Reading a nanobody interface through its replacements

Our target is an intercellular adhesion molecule N-terminal domain-containing protein from Chiloscyllium punctatum.

The target sequence, possibly a single domain: MDSRLTSLAECIWLFKLLFIVTATVTGLEVSIDVNPTAVEFGGSIEMNCSTTCPKPTINMEHKAGVNFIRTKGSTWYKDYFPSVQQWDLTPACSVMCISELKEKTANVTVYSK

The starting nanobody, numbered sequentially like the target rather than by an antibody scheme: QVQLQESGGGLVQAGGSLRLSCAASGTTDRIRHMGWYRQAPGKERELVASISIGGYPMYADSVKGRFTISRDNAKNTVYLQMNSLKPEDTAVYYCAVWKRKSPYTDEFDLYWGQGTQVTVSS

Here is the predicted structure of the unmutated complex.
């Protein structure tokens, strides 16, 4: 078969790949990261929530205690807890982007020696 | 499906107060967030306040300190207490409810009420 048919198939394949990439980039994304993911009771933990929303409203819900240090940018919140005082720790981040809501949770293992 | 019933709108003088209520009925088992938007004529619908199932509120800057959102999870009802009302608060207020699409997703369906008119005269 001549090269024109091969070139058309390549163009169709490249067009589909470009469409897929552009579709995945345009969605609302919310990410919550915790460090460490396993922490000793009384140890320190950092929780970071970030989003692709350009003007988000961010809310971070957690039961790690009332003593934490929050820093924030236009698209992220970071909470630092110097001493974890809870055994059941399931932090959650909610992001409102205009009227679209997305929520992510993280799992943290709290242990004792 | 979720049905929303709003109440509490009306006409009030500047400086006055109104309390909006919105009760959700139908399939309410995965409602996670409830809130209020408003839309003045010729303007885009904007967030006024929202509240998570855990009771964590979020407010637009223009209403902080004047409006208080609350919810009763047993009744699936959200309230907006509006104090120190200004003519700029005049709008149709819409109840909004975010229901998780399934038990295991981070995506939500959004349901709107029919709207209730709030008019603040000078």
């Amino acid at each position: 078969m001549d090269s024109r048919l091969t070139s058309l198939a390549e163009c169709i394949w490249l067009f589909k790949l470009l469409f897929i990439v552009t579709a995945t980039v345009t969605g609302l994304e919310v990410s919550i990261d915790v460090n460490p993911t396993a922490v000793e009771f009384g140890g320190s933990i950092e929780m970071n929530c970030s989003t692709t929303c350009p003007k988000p409203t961010i809310n971070m819900e957690h039961k790690a205690g009332v003593n934490f240090i929050r820093t924030k940018g236009s698209t992220w919140y970071k909470d630092y807890f110097p001493s974890v005082q809870q055994w059941d720790l399931t932090p959650a981040c909610s992001v409102m982007c205009i009227s679209e809501l997305k929520e992510k949770t993280a799992n943290v293992t709290v242990y004792s020696k | 499906q979720v049905q929303l019933q709003e109440s509490g709108g009306g006409l009030v003088q500047a400086g006055g107060s109104l309390r909006l209520s919105c009760a959700a009925s139908g399939t309410t088992d995965r409602i996670r967030h409830m809130g209020w938007y408003r839309q003045a004529p010729g303007k885009e619908r904007e967030l006024v306040a929202s509240i998570s199932i855990g009771g964590y509120p979020m407010y637009a800057d223009s209403v902080k300190g004047r409006f208080t959102i609350s919810r009763d999870n047993a009744k699936n009802t959200v309230y907006l207490q509006m104090n120190s009302l200004k003519p700029e608060d005049t709008a149709v207020y819409y109840c909004a409810v975010w229901k998780r699409k399934s038990p295991y997703t981070d995506e939500f369906d959004l349901y709107w009420g029919q709207g209730t008119q709030v008019t603040v005269s000078s």

Every structure and binding effect we discuss is predicted by computer, and none is measured in a laboratory.

1. We begin with P57N and F108M. The binder's Pro57, in CDR2, has no steady contact, while Phe108, in CDR3, rests against the target's Leu101, Lys102 and Glu103. We try the pair, and predicted binding rises sharply. Asn57 makes no lasting contact either, and Met108 touches only the target's Glu103, but the nanobody sits differently. Its His33 gains a hydrogen bond to that glutamate, and its framework Leu47 meets the target's Met96 and Ser99, while its Tyr37 and Trp98 give up some contacts. The new seating may explain the gain, though we cannot credit either replacement alone. We keep both in the parent sequence, our best design so far.

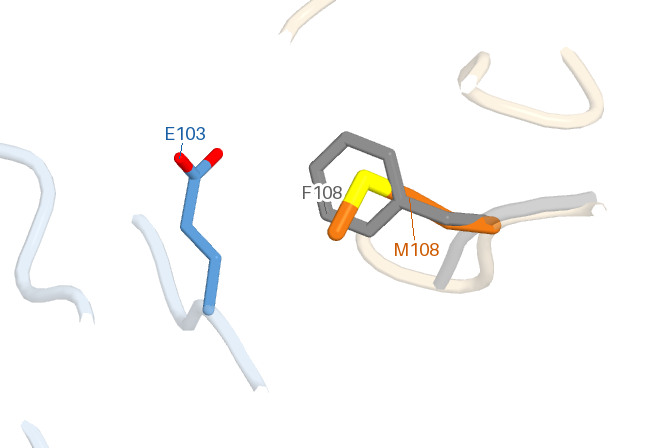
F108M beside target Glu103, with the old binder laid onto the new pose; in close-ups the old side chain is gray, the new one orange and target residues blue. Only one of the repeated predictions is pictured each time, with dashes for its possible hydrogen bonds; the text counts only contacts that most of the models share.

2. Next comes S50P, in CDR2, where the serine only grazes the target's Leu101. The replacement is predicted to be favorable for binding. Pro50 nestles against both Met96 and Leu101 of the target, and its nonpolar ring probably suits these greasy side chains better than a hydroxyl does. Pro50 joins the parent sequence.

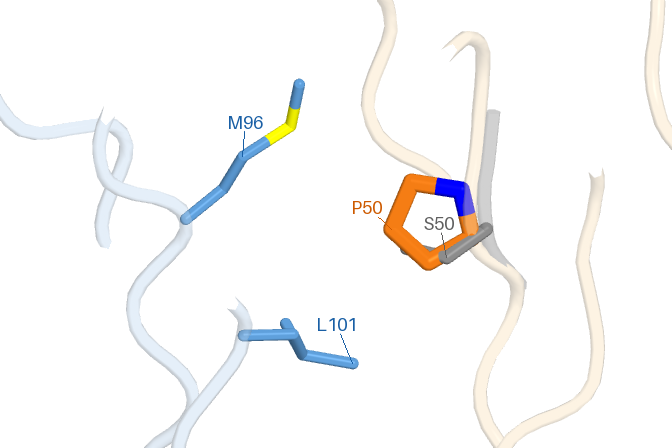
S50P with target Met96 and Leu101.

3. Now consider D106S, in CDR3. The aspartate lies against the target's Lys104 and hydrogen-bonds to both the backbone and side chain of its Thr105. According to the prediction, D106S makes the binder much worse at holding the target. Serine still touches the lysine but forms neither bond, perhaps because one short hydroxyl cannot span what a carboxylate does. We keep Asp106.

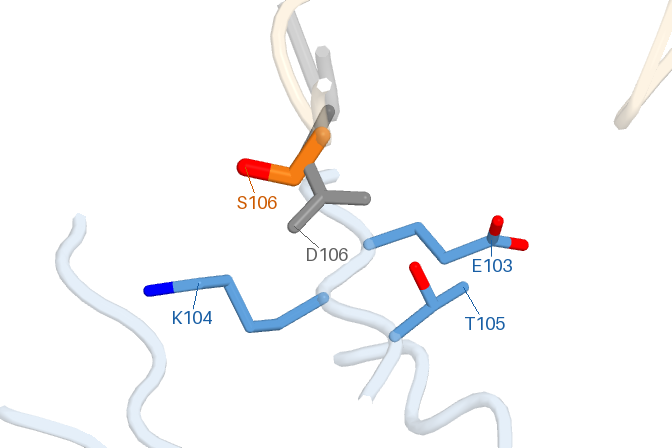
D106S with target Glu103, Lys104 and Thr105.

4. This variant combines D29S and P50S. The binder's Asp29, in CDR1, has no regular partner, and Pro50 sits on the target's Met96 and Leu101. If you make both replacements, predicted binding goes far down. Ser29 finds no partner, Ser50 merely brushes the methionine, and the binder moves, with Tyr37 and Trp98 returning to their starting contacts. Given variant 2, losing the proline probably contributes, though D29S is not tested separately. We keep neither.

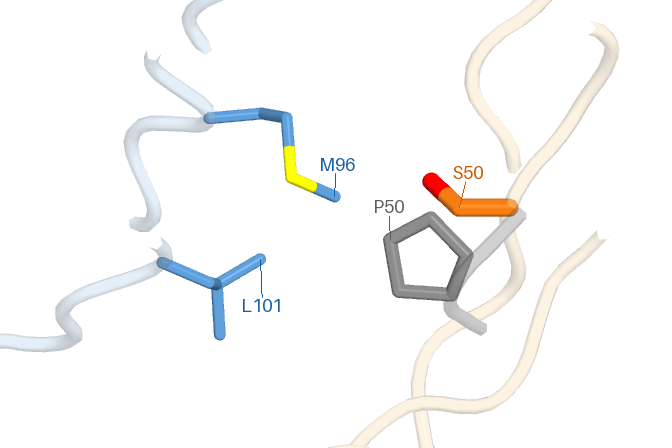
P50S with target Met96 and Leu101.

5. We turn to R100K and M108F, both in CDR3. Arg100 forms a salt bridge with the target's Glu103, which Met108 touches lightly. We try them, and binding drops in the model. Phe108 leans on the target's Leu101 and Glu103, but Lys100 holds no steady contact and the binder resettles. Lysine keeps the charge yet lacks arginine's reach and forked tip, which could matter, although the two replacements share the result. The parent sequence stands.

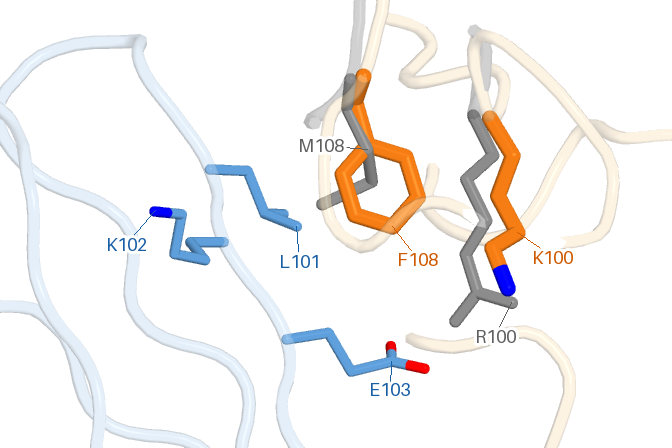
M108F and R100K with target Leu101, Lys102 and Glu103, the old binder laid onto the new pose.

6. Take M58R, in CDR2. The methionine lies across Thr57, Asn59, Ser94 and Met96 on the target's strands. This replacement is predicted to be strongly unfavorable for binding. The binder changes position, and its arginine hydrogen-bonds to the target's Ile58 backbone and Tyr77, but leaves Ser94 and Met96 and approaches the target's like-charged Arg70. The new bonds apparently cannot repay the lost packing and possible repulsion. Met58 stays.

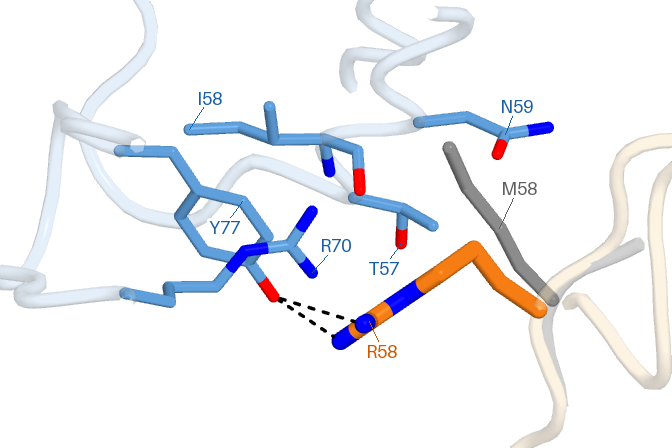
M58R with target Thr57, Ile58, Asn59, Arg70 and Tyr77, the old binder laid onto the new pose.

7. Over in CDR1 we have R32G, at an arginine that forms a salt bridge with the target's Glu103. According to the prediction, the binder becomes far worse at holding the target. Glycine makes no lasting contact. The binder's Arg100 also loses its bridge to that glutamate, and its Asp106 loses the bond to the target's Thr105 backbone. Arg32 may therefore steady its neighbors as well, and we retain it.

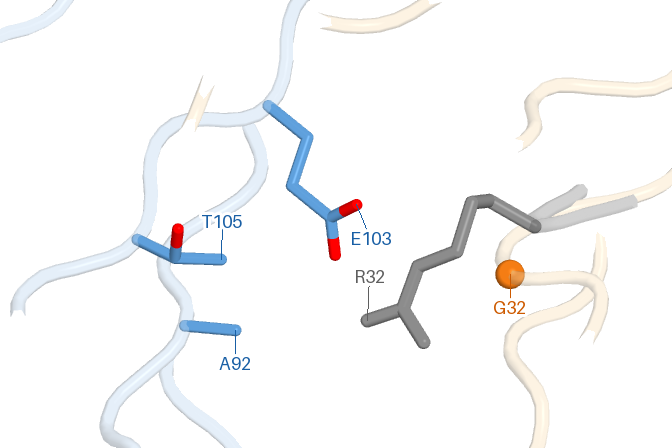
R32G with target Ala92, Glu103 and Thr105.

8. R32S puts a small polar side chain in place of that same bridging arginine. If you make this replacement, binding is expected to go down steeply. Serine just skims the target's Leu101, the binder slips, and its His33 loses the hydrogen bond to the target's Glu103. A hydroxyl seems too short, and lacks the charge, to stand in. The parent sequence is unchanged.

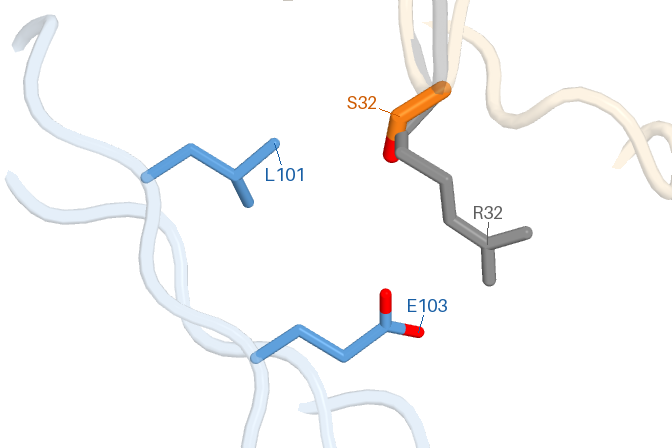
R32S with target Leu101 and Glu103, the old binder laid onto the new pose.

9. With M58Q we return to the methionine spanning the target's Thr57, Asn59, Ser94 and Met96. We try it, and modelled binding falls sharply. The binder reorients, and of those partners glutamine keeps only the threonine and asparagine. Like arginine, it abandons the target's Ser94 and Met96, yet it has no charge. The shared problem is probably a polar tip where nonpolar packing is needed. We keep methionine.

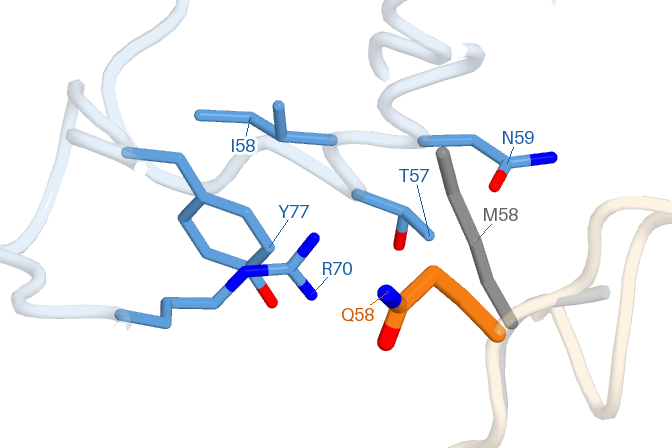
M58Q with target Thr57, Ile58, Asn59, Arg70 and Tyr77, the old binder laid onto the new pose.

10. R32P places a rigid ring where the binder's arginine pairs with the target's Glu103. It is computed to be highly unfavorable for binding. No reliable bound arrangement emerges, so we cannot read off new contacts. Proline cannot form the salt bridge and might also distort CDR1. Arg32 remains.

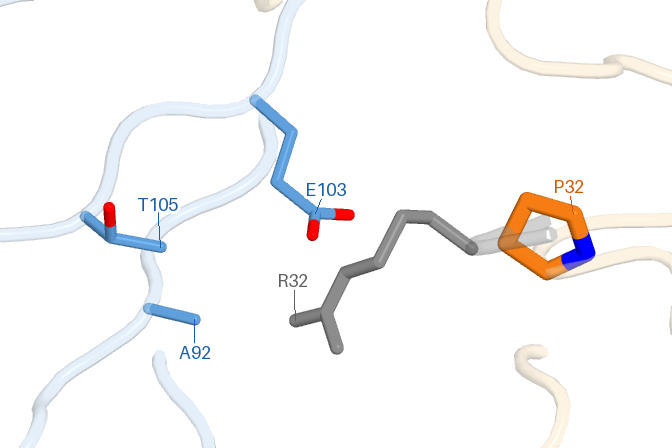
R32P with target Ala92, Glu103 and Thr105.

11. Here we pair W98F and D106P in CDR3. Trp98 rests on the target's Leu101, while Asp106 touches the target's Lys104 and bonds to its Thr105. According to the prediction, the pair makes the binder worse at holding the target. Phe98 preserves the leucine contact, and the binder's Leu47 gains a backbone hydrogen bond to the target's Ser99, but Pro106 only brushes its surroundings. The missing threonine bonds are a plausible cause, though W98F may contribute. Neither is carried forward.

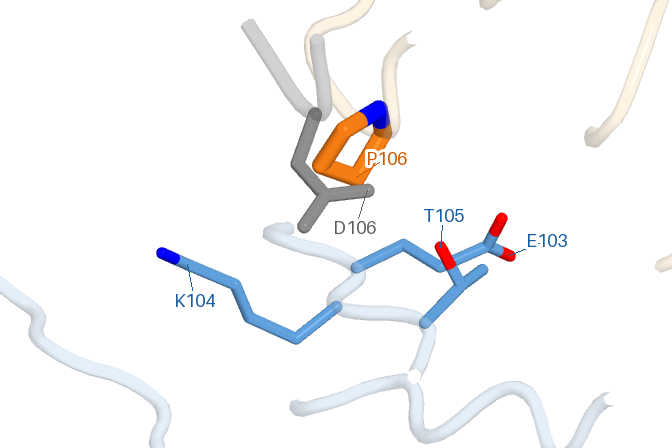
D106P with target Glu103, Lys104 and Thr105.

12. Now we take G54S and G55L, at adjacent CDR2 glycines that both graze the target's Glu61. If you make these two replacements, predicted binding goes down a long way. Ser54 actually gains a hydrogen bond to the glutamate, while Leu55 has no steady partner. The contacts do not explain the loss; perhaps the loop needs a glycine's backbone freedom. We discard the pair.

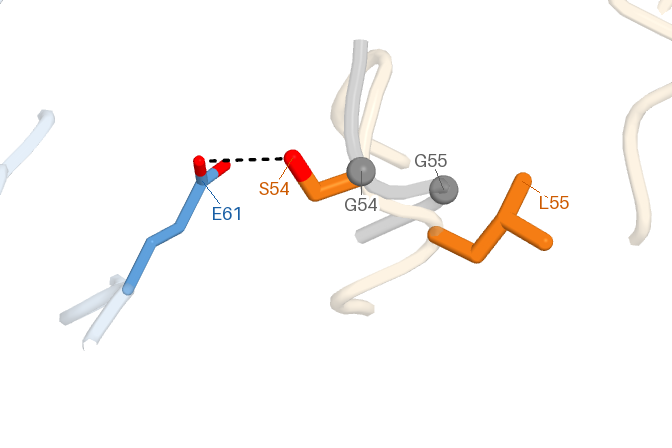
G54S and G55L with target Glu61.

13. D106E keeps the charge but lengthens the side chain that touches the target's Lys104 and bonds to its Thr105. We try it, and binding drops heavily in the model. Glutamate retains the lysine contact and the bond to the threonine side chain, but misses the threonine backbone. Negative charge alone appears insufficient, and the exact reach probably matters. Aspartate stays.

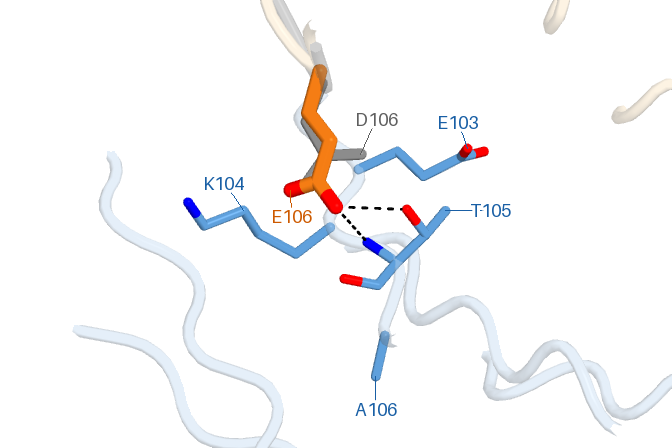
D106E with target Glu103, Lys104, Thr105 and Ala106.

14. This variant carries P50S and M108Y. The binder's Pro50 sits against the target's Met96 and Leu101, and Met108 lightly touches the target's Glu103. Together they are predicted to be very unfavorable for binding. The complex is too uncertain for us to describe its contacts. Removing the proline is a reasonable suspect, but we cannot separate out the tyrosine's part. The parent sequence stands.

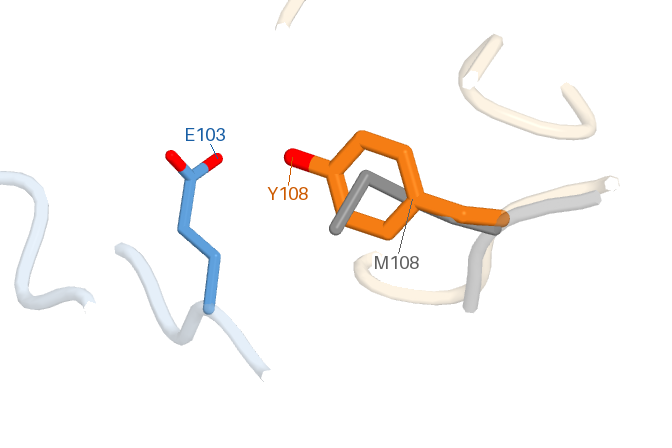
M108Y near target Glu103, the variant laid onto the earlier design's pose.

15. R32F offers an aromatic ring in place of the arginine bridging to the target's Glu103. According to the prediction, it leaves the binder much worse at holding the target. The ring scarcely reaches the glutamate, and the binder's Asp106 loses its bond to the target's Thr105 backbone. Small, rigid and bulky substitutes all fare badly, which points to the salt bridge they all lack. We keep Arg32.

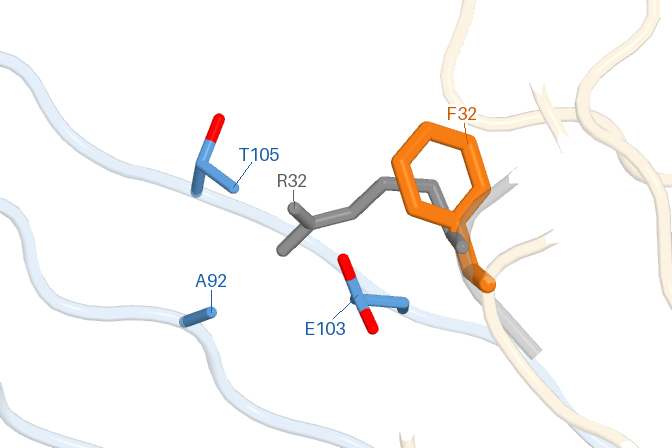
R32F with target Ala92, Glu103 and Thr105.

16. E107D shortens a CDR3 glutamate that has no steady contact with the target. If you make it, predicted binding stays about where it is. Aspartate finds no partner either, so presumably the interface hardly notices. The parent sequence keeps Glu107.

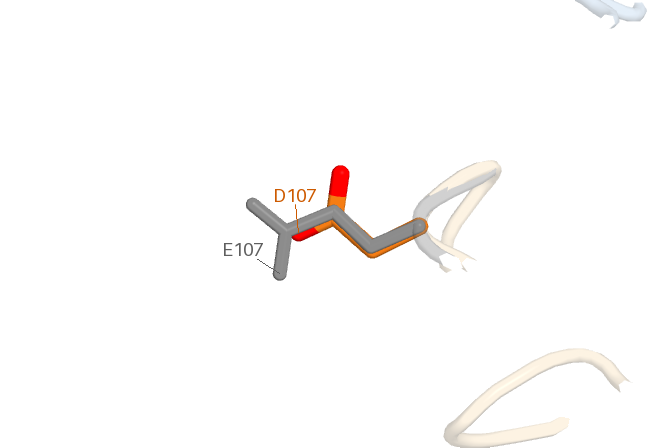
E107D, with no target residue near enough to be drawn.

17. D106K reverses the charge of the aspartate that lies on the target's Lys104 and bonds to its Thr105. We try it, and computed binding drops. The new lysine keeps only the bond to the threonine backbone, while the binder's Leu47 gains a backbone bond to the target's Ser99. The loss is milder than with glutamate, so charge is unlikely to be the whole story. Of the residues tried here, only aspartate makes both threonine bonds, and we retain it.

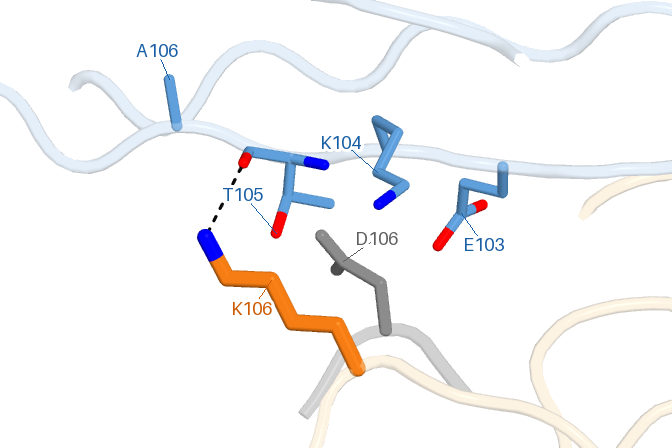
D106K with target Glu103, Lys104, Thr105 and Ala106.

18. Consider G54L, at a CDR2 glycine that just brushes the target's Glu61. It is predicted to be favorable for binding. Leucine touches the target's Glu61 and His62 only lightly, but backbone hydrogen bonds appear from the binder's Leu47 to the target's Ser99 and from the binder's Asn57 to the target's Asn59. The benefit may be indirect, through a better-seated loop. Position 54 can evidently take a side chain, so the trouble in variant 12 may lie with Leu55 or with serine specifically. Leu54 enters the parent sequence.

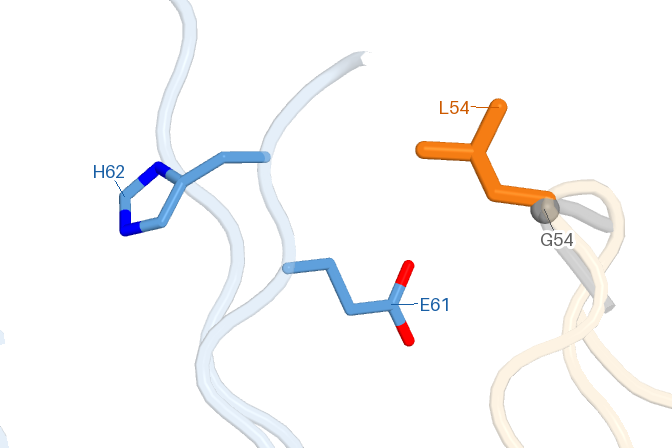
G54L with target Glu61 and His62.

19. We pair Y56L and Y59R in CDR2. Tyr56 lies against the target's Asn59 and Glu61, and Tyr59 grazes the target's Met96. According to the prediction, these replacements make the binder worse at holding the target. Both new residues keep the same partners, and the binder's Leu54 even settles closer to the glutamate, so the contacts leave the drop unexplained. A flat ring may cover this strand better than leucine, but neither replacement is tested alone. Both tyrosines stay.

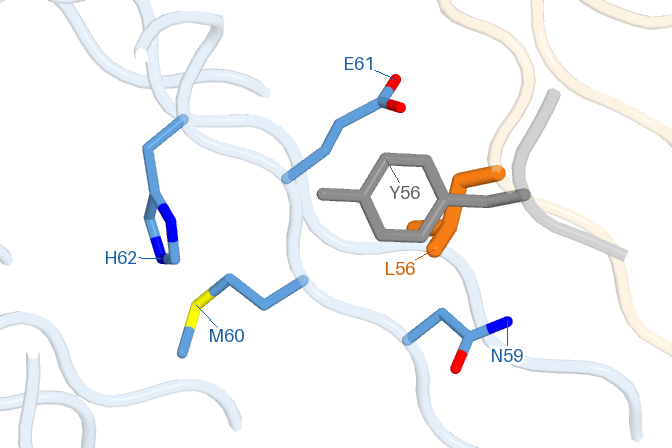
Y56L with target Asn59, Met60, Glu61 and His62.

Our best design is therefore variant 18, carrying S50P, G54L, P57N and F108M. It is predicted to bind far better than the starting nanobody, with a confidently modelled interface.

Its sequence is: QVQLQESGGGLVQAGGSLRLSCAASGTTDRIRHMGWYRQAPGKERELVAPISILGYNMYADSVKGRFTISRDNAKNTVYLQMNSLKPEDTAVYYCAVWKRKSPYTDEMDLYWGQGTQVTVSS

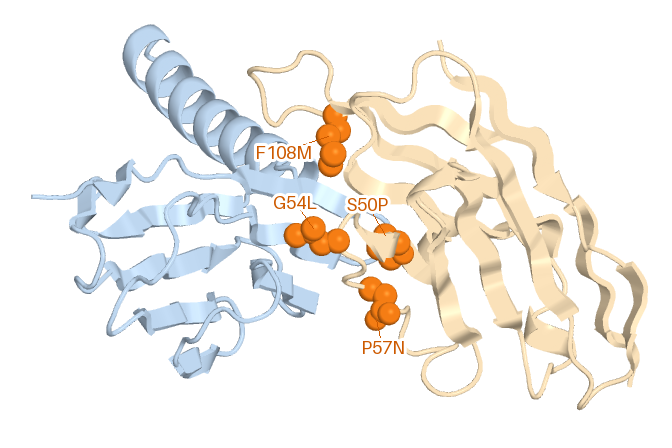
The final complex, with the target pale blue, the binder pale orange and side chains that differ from the start as orange spheres.

So what does this target want? The predictions favor a nonpolar center, with the binder's Leu47, Pro50, Met58 and Trp98 covering the target's Met96 and Leu101 between them. Beside it, they favor arginines at binder positions 32 and 100 pairing with the target's Glu103, supported by the binder's His33, and an aspartate at 106 that reaches both side chain and backbone of the target's Thr105.

In the favored design, the binder's Ser52 and Tyr56 meet the target's Glu61, with Leu54 nearby, and the binder's Tyr37 bonds to the target's Ser99 backbone. Asn57 and Met108 in the binder are supported only as a pair.

The predictions argue against an uncharged residue at binder position 32, a polar tip at 58, serine at 50, and even the conservative glutamate at 106. They also caution against replacing Gly55 or the CDR2 tyrosines, though that evidence comes only from paired replacements. Above all, they favor keeping the nonpolar packing and charge pairs intact over adding a hydrogen bond at their expense.